Side chains at the interface of an antibody Fv and an Aquirufa carrier domain

The surface that the binder covered in the models was part helix and part loop. It took in the start of the target chain, a pair of neighboring glutamates, and a later stretch where a helix ran out into a loop, offering a mixture of acidic, polar and hydrophobic groups. The target was a carrier domain-containing protein from Aquirufa, and the sequence used may be just one domain of it.

Target sequence: MNFKHWLITQIASEASIAEEEVDCDMAFEHFNLDSLSIVSISFEMESVFQLENVDPSLFSEFNTINKLCVWMENQQ

The binder was an antibody Fv, made of the variable domains of a heavy chain (HC) and a light chain (LC).

Starting design: VH: QVQLVQSGAEVKKPGASVKVSCKAFGYTFTFYYMHWVRQAPGQGLEWVGWIDPEDGETNYAQKFQGRVTMTRDTSISTAYMELSRLRSDDTAVYYCARDFNGLDAFNIWGQGTMVTVSS VL: DIQMTQSPSSVSASVGDRVTIACRASESIRNGLNWYQQRPGKAPQLLIYAADRLKSGVPSRFSGSGSGTDFTLTINSLQPEDFATYYCQQNKKLPLTFGGGTKLEIK

The predicted pose of the binder on its target:
């Protein structure tokens, strides 16, 4: 599975922008996402990728798509 | 609208090669893996492999390794699958299918291309 | 390779019936199972991904369940348009593999 592509689709949907407009080095706070969007993405991420203990604060610690992808590589 | 349009039916002899095309419309071609799946007449579905249109990276089912080549032309948003050294059990409908959100699922399918291999 | 076994191979049912189709993996695939519907002469269509996630636009009478090795697709209140062949597919490990299919016929 391609986590980076999945995450791009989730961010684009929550931010109501086209997928090609998603800057993978832009901080999540600049996508006009509210905290409910981040919680929703974290729940989906945990379920779809069969992860444990995905905390929404992860999106603050690894605050871009590219940084979060590096984190994901270390979980597999 | 998002769609995949495939090349027309092919009739081939054993030992020949076939190249099927799949043209993408309505989305950014390089953002999604393209899968190829085949279905022999009256039979189930069989995954052949995928291509990443962005860089041309491929992954083939072992059964097809050495006989299949997947390529793309990003300037015309078209993926290709070539199968060589054809034999009668390669007779099938060949589908291209777009990956669903990076999840190795197939939400958009071409109409299928019938490849018939007969002596 | 992960073997996917579907049962039954065919089923006849009436409009309004509840139908259950089983899919078994040869090793644990956790929730890595997708379901497709294929109508005669058409390409397959994705119904369910991640074992129980209904794809947008799919009627709520379809549901999926299971994890590990044993999975089911359920159709509540069968409709005439549900006459098709159904396939499961695992995405845990390459090569991606499908079940043999279940043909659903309307009595």
């Amino acid at each position: 599975m391609n986590f980076k592509h999945w995450l791009i689709t989730q961010i684009a949907s929550e931010a109501s922008i086209a997928e090609e407009e998603v800057d993978c080095d832009m901080a999540f706070e600049h996508f006009n996402l509210d905290s409910l969007s981040i919680v929703s993405i974290s729940f989906e991420m945990e379920s779809v990728f069969q992860l444990e203990n995905v905390d929404p604060s992860l999106f603050s610690e690894f605050n871009t798509i590219n940084k979060l992808c590096v984190w994901m590589e270390n979980q597999q | 609208q998002v769609q995949l349009v495939q090349s027309g039916a092919e009739v081939k002899k054993p030992g020949a090669s076939v190249k099927v095309s799949c043209k993408a419309f309505g989305y950014t071609f390089t953002f999604y893996y393209m899968h190829w799946v085949r279905q022999a007449p009256g039979q189930g579905l069989e995954w052949v492999g995928w291509i990443d249109p962005e860089d041309g990276e491929t992954n083939y089912a072992q059964k097809f390794q050495g006989r299949v080549t997947m390529t793309r032309d990003t300037s015309i948003s078209t993926a290709y699958m070539e199968l060589s050294r054809l034999r009668s059990d390669d007779t099938a409908v060949y589908y291209c299918a777009r990956d669903f959100n990076g999840l190795d699922a197939f939400n958009i399918w071409g109409q299928g291309t019938m490849v018939t291999v007969s002596s | 390779d992960i073997q996917m076994t579907q049962s039954p191979s065919s089923v006849s049912a009436s409009v309004g019936d509840r139908v259950t189709i089983a899919c078994r993996a040869s090793e644990s695939i956790r929730n890595g199972l997708n379901w497709y519907q294929q109508r005669p002469g058409k390409a397959p269509q994705l119904l369910i991904y991640a074992a129980d996630r209904l794809k947008s636009g799919v009627p709520s009478r379809f549901s999926g369940s299971g994890s590990g090795t044993d999975f089911t697709l359920t159709i509540n209140s069968l409709q005439p348009e549900d006459f098709a062949t159904y396939y499961c597919q695992q995405n845990k490990k390459l090569p991606l593999t499908f079940g043999g299919g279940t043909k659903l016929e309307i009595k």

Binder residues carry the label HC or LC, and numbering runs sequentially along each chain, without an antibody numbering scheme. All structures were predicted by computer, and all outcomes were judged from those modelled interfaces rather than measured. Each trial was made on the running best and compared with it, beginning with the starting design.

Trial 1 put threonine in place of HC Asp104, in CDR-H3, and predicted binding was reduced. The substitution exchanged a negative charge for a neutral, branched side chain. Neither design could be placed reliably on the target, so no contact could explain the result. The starting design remained the running best.

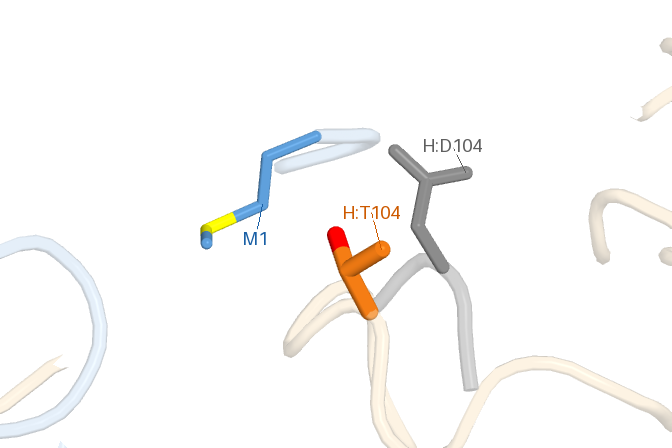
Threonine in place of HC Asp104 is shown with target Met1, the old side chain in gray, the new one in orange and the target in blue. Each close-up shows one of several predicted models, with close polar atoms joined by dashes; the text goes by what most predictions agree on, which may be fewer bonds.

In trial 2, arginine in place of HC Tyr32, in CDR-H1, greatly improved predicted binding. With tyrosine, the position of the Fv had been uncertain. With arginine, a defined complex emerged, in which the new side chain formed a salt bridge with target Glu19. Arginine is long and positively charged, and pairing it with this acidic patch probably supplied an anchor that neutral tyrosine could not. This variant became the running best.

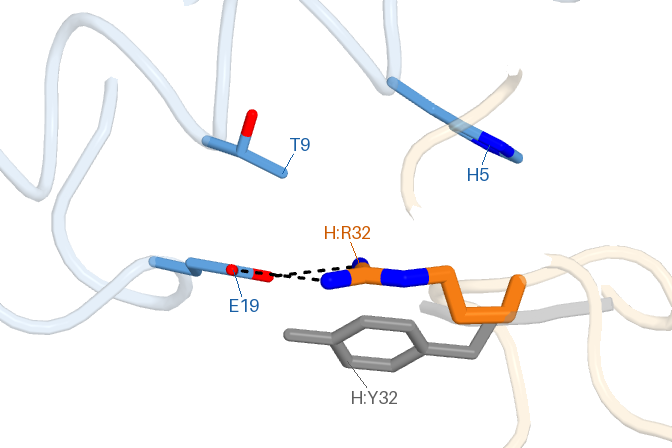
Arginine in place of HC Tyr32 is shown with target His5, Thr9 and Glu19.

Trial 3 tested tyrosine in place of LC Arg53, in CDR-L2, and gave reduced predicted binding. The arginine had made a salt bridge with target Glu44, hydrogen bonded to target Ser47 and rested against target Val48. Tyrosine lay against the first two and kept a hydrogen bond to the serine, but had no charge to offer. Nearby, LC Tyr49 gained a hydrogen bond to target Glu44, while LC Asn31 lost its bond to the backbone of target Val48 and changed how it bonded to target Gln50. These neutral contacts apparently did not make up for the salt bridge.

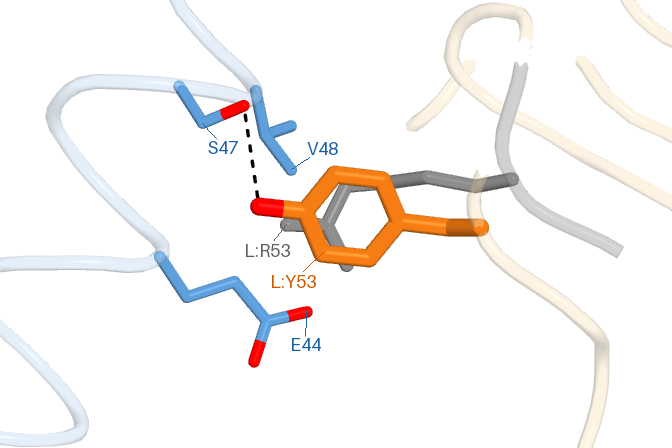
Tyrosine in place of LC Arg53 is shown with target Glu44, Ser47 and Val48.

With isoleucine in place of HC Asp104, in trial 4, predicted binding was sharply reduced. In the running best, the aspartate hydrogen bonded to the backbone of target Met1. Isoleucine could only lean against that residue, and a bond from the LC Asn31 backbone to target Gln50 also disappeared. Together with the threonine result, this suggested that the position favored a carboxylate over a neutral, branched side chain.

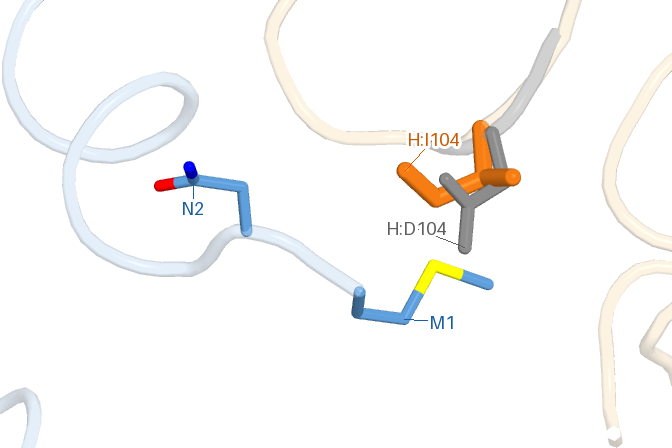
Isoleucine in place of HC Asp104 is shown with target Met1 and Asn2.

Trial 5, isoleucine in place of HC Phe31 in CDR-H1, left predicted binding essentially unchanged. The ring had lain against target Glu19 and Glu20, whereas isoleucine reached only the latter. Elsewhere, the framework residue LC Ser67 gained a hydrogen bond to target Gln50. A phenyl ring has little chemistry to offer glutamates, which may be why it was dispensable. The running best kept its phenylalanine.

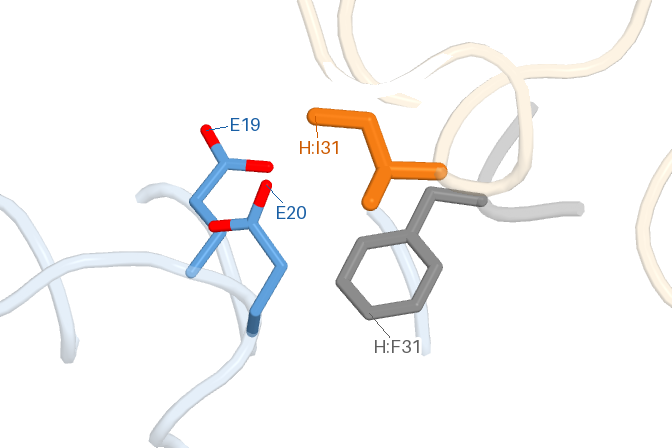
Isoleucine in place of HC Phe31 is shown with target Glu19 and Glu20.

Trial 6 put proline in place of HC Phe31, and predicted binding was greatly reduced. Proline gave up the contacts with both glutamates and only grazed target Asn2 and His5. HC Tyr33 lost its hydrogen bond to target Asn2 and its contact with target His5, which now met HC Arg32. Farther away, LC Asn31 traded a bond to the backbone of target Val48 for one to target Ser47. Because proline restricts the backbone, a likely explanation was that it reshaped the loop and disturbed how the Fv sat.

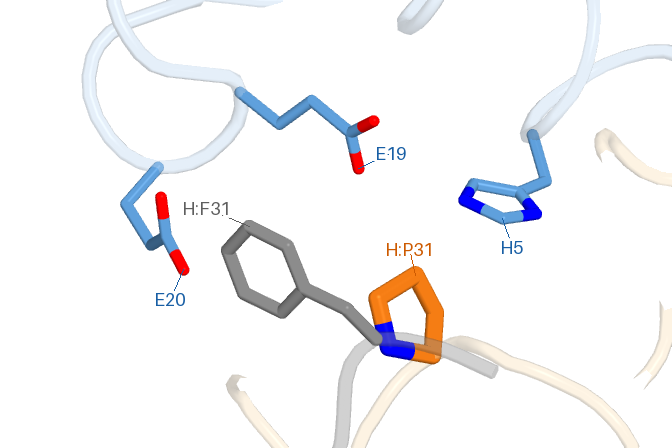
Proline in place of HC Phe31 is shown with target His5, Glu19 and Glu20.

In trial 7, tyrosine in place of HC Gly102, in CDR-H3, brought a large reduction in predicted binding. The glycine backbone had hydrogen bonded directly to the backbone of target Asn2, and with tyrosine the complex could no longer be modelled with confidence. Such a bond draws two main chains close together, so there was probably no room for an aromatic ring.

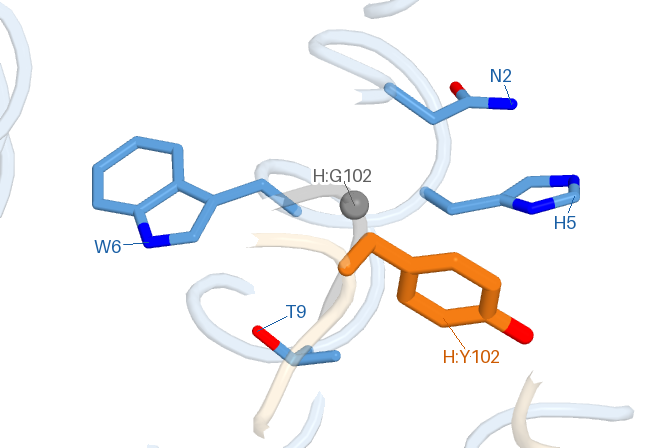
Tyrosine in place of HC Gly102 is shown with target Asn2, His5, Trp6 and Thr9.

Trial 8 used alanine in place of LC Arg53, and predicted binding was much reduced. The variant had no dependable placement on the target, and a methyl group could not have reproduced the arginine's bonds to target Glu44 and Ser47. Tyrosine, which preserved some reach and a hydrogen bond, had cost less. The comparison suggested that length, hydrogen bonding and charge all contributed here.

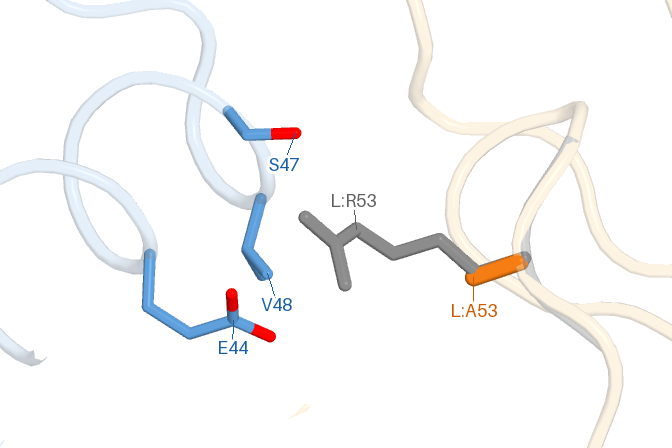
Alanine in place of LC Arg53 is overlaid on the earlier design's pose, with target Glu44, Ser47 and Val48.

After trial 9 put asparagine in place of LC Ala50, in CDR-L2, predicted binding was about the same. Alanine had only brushed target Val48, while asparagine hydrogen bonded to its backbone. However, LC Arg53 lost contact with that valine, and the LC Asn31 backbone lost its bond to target Gln50. The gain and the losses seemed to cancel, and the substitution was not kept.

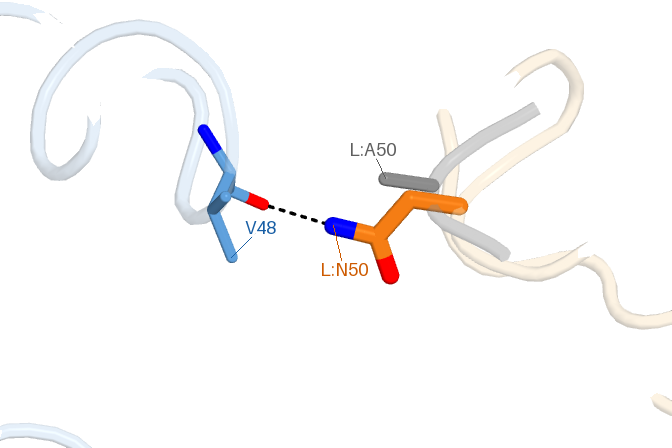
Asparagine in place of LC Ala50 is shown with target Val48.

Serine in place of LC Arg30, in CDR-L1, made no appreciable difference to predicted binding in trial 10. Arginine had lain along target Gln50 and hydrogen bonded to its backbone, whereas serine scarcely reached it. Unlike LC Arg53, this arginine had no salt bridge to lose, which may explain why shortening it was tolerated. The running best stayed as it was.

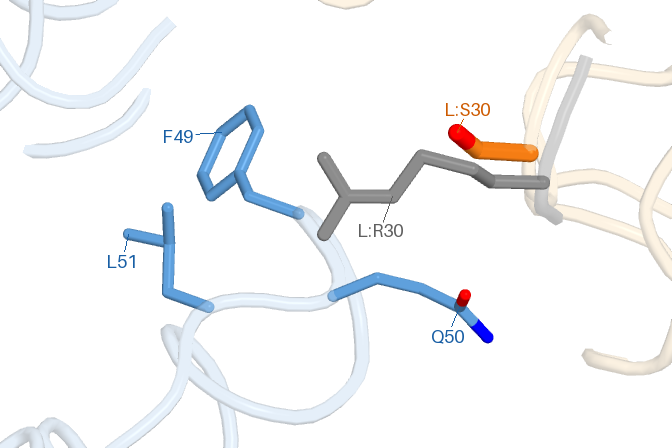
Serine in place of LC Arg30 is shown with target Phe49, Gln50 and Leu51.

Trial 11 put methionine in place of HC Gly102, which strongly reduced predicted binding. Where glycine had allowed the backbone pairing with target Asn2, methionine left the arrangement of the complex uncertain. A flexible side chain had now fared as poorly as a rigid ring. The position probably needed the small size of glycine, its backbone freedom, or both.

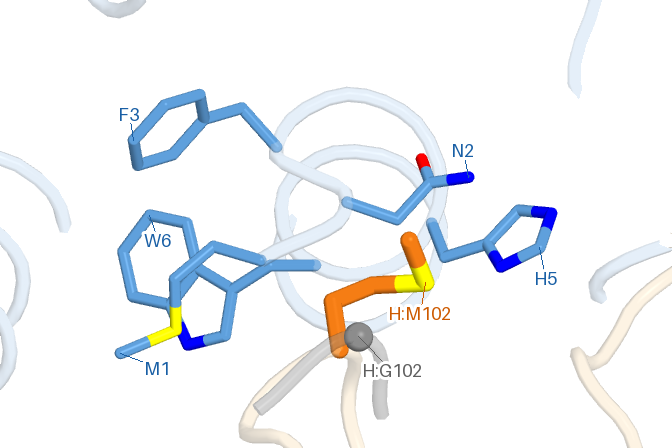
Methionine in place of HC Gly102 is overlaid on the earlier design's pose, with target Met1, Asn2, Phe3, His5 and Trp6.

Trial 12 combined asparagine in place of HC Arg32 with threonine in place of HC Tyr33. Predicted binding was greatly reduced. The arginine had provided the salt bridge to target Glu19, and the tyrosine had hydrogen bonded to target Asn2 while lying against it and target His5. The variant could not be positioned reliably, plausibly because the shorter, neutral side chains could not maintain those contacts. The loss could not be divided between the two substitutions.

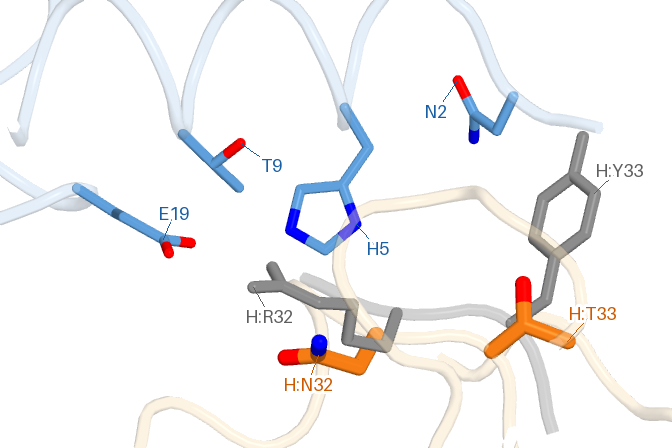
Asparagine in place of HC Arg32 and threonine in place of HC Tyr33 are shown with target Asn2, His5, Thr9 and Glu19.

In trial 13, with asparagine in place of HC Phe31, predicted binding was effectively unchanged. A hydrogen bond to target Glu20 replaced the ring's contacts with target Glu19 and Glu20, and LC Ser67 again bonded to target Gln50. Aromatic, aliphatic and polar side chains had all served about equally, supporting the idea that proline had acted through the backbone. Phenylalanine was retained.

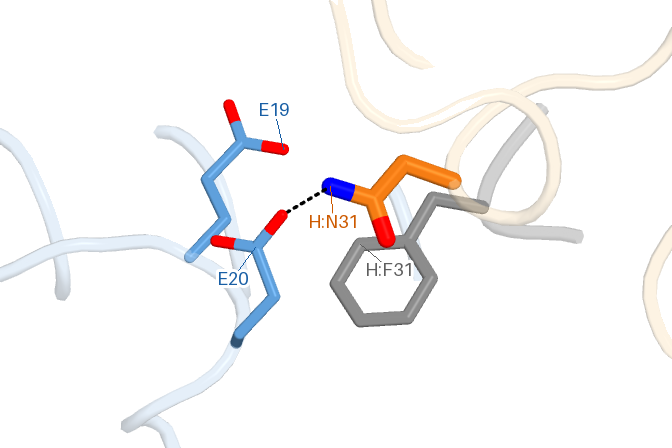
Asparagine in place of HC Phe31 is shown with target Glu19 and Glu20.

Trial 14 put alanine in place of HC Phe106, in CDR-H3, and predicted binding was improved. Neither side chain touched the target consistently. The bond from LC Ser67 to target Gln50 appeared, but it had also done so in trials 5 and 13 without a net benefit, so the contacts did not explain the gain. Removing bulk may have let the loop settle differently. This variant became the running best.

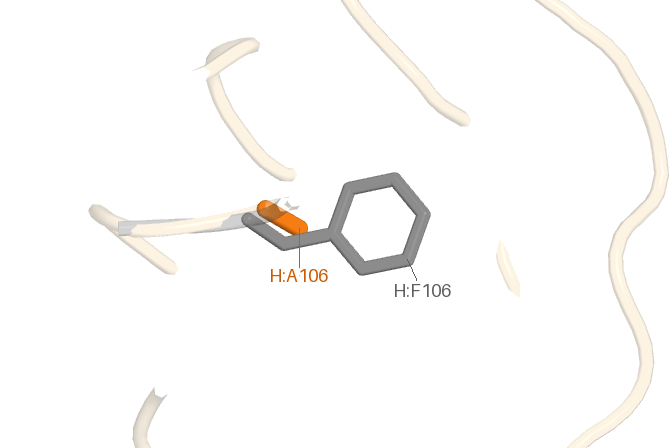
Alanine in place of HC Phe106 is shown, with no target residue near enough to be drawn.

Trial 15 paired tyrosine in place of LC Gly32, in CDR-L1, with serine in place of LC Asp52, in CDR-L2. Together they improved predicted binding. The glycine had made no lasting contact, whereas the tyrosine ring settled against target Met1 and Phe49, both hydrophobic. Neither residue at LC position 52 engaged the target steadily, and HC Thr28 stopped packing against target Glu20. The ring's new contacts were a plausible source of the gain, but removing a negative charge may also have helped against this acidic target, and neither substitution was tested alone. Both were carried forward.

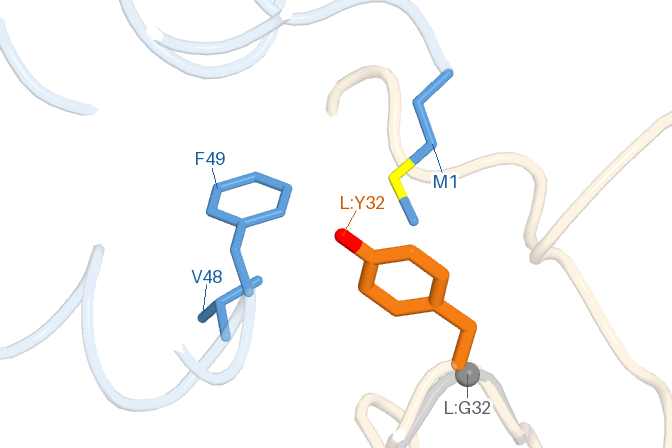
Tyrosine in place of LC Gly32 and serine in place of LC Asp52 are shown with target Met1, Val48 and Phe49.

The design from trial 15 was the best overall, differing from the start by HC Arg32, HC Ala106, LC Tyr32 and LC Ser52. Its predicted binding was greatly improved over that of the starting design, and its interface was modelled with confidence.

Final design: VH: QVQLVQSGAEVKKPGASVKVSCKAFGYTFTFRYMHWVRQAPGQGLEWVGWIDPEDGETNYAQKFQGRVTMTRDTSISTAYMELSRLRSDDTAVYYCARDFNGLDAANIWGQGTMVTVSS VL: DIQMTQSPSSVSASVGDRVTIACRASESIRNYLNWYQQRPGKAPQLLIYAASRLKSGVPSRFSGSGSGTDFTLTINSLQPEDFATYYCQQNKKLPLTFGGGTKLEIK

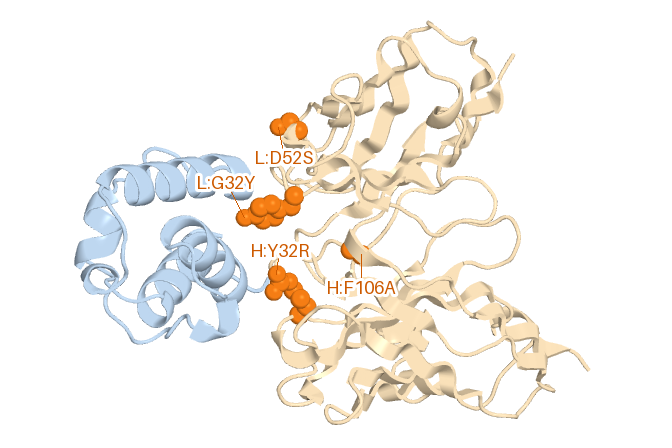
The whole final complex is shown with the target in pale blue, the binder in pale orange and the side chains that differ from the start as orange spheres.

Taken together, the predictions favored long, positively charged side chains at two acidic sites, with HC Arg32 facing target Glu19 and LC Arg53 facing target Glu44. At the start of the target chain they favored close backbone recognition, with glycine at HC 102 pairing with target Asn2 and aspartate at HC 104 bonding to target Met1. Other contacts in the final model were never tested singly. HC Tyr33 bonded to target Asn2, and LC Asn31 bonded along target Ser47, Val48 and Gln50. Hydrophobic cover came from HC Leu103 on target Trp6, Val48 and Phe49, and from LC Tyr32 on target Met1 and Phe49.

The predictions also favored alanine over phenylalanine at HC 106, and tyrosine at LC 32 together with serine at LC 52. They left some freedom at HC 31, LC 30 and LC 50. The changes they disfavored were proline at HC 31, bulk at HC 102, neutral branched residues at HC 104, loss of the arginine at LC 53, and shortening HC Arg32 and HC Tyr33 together.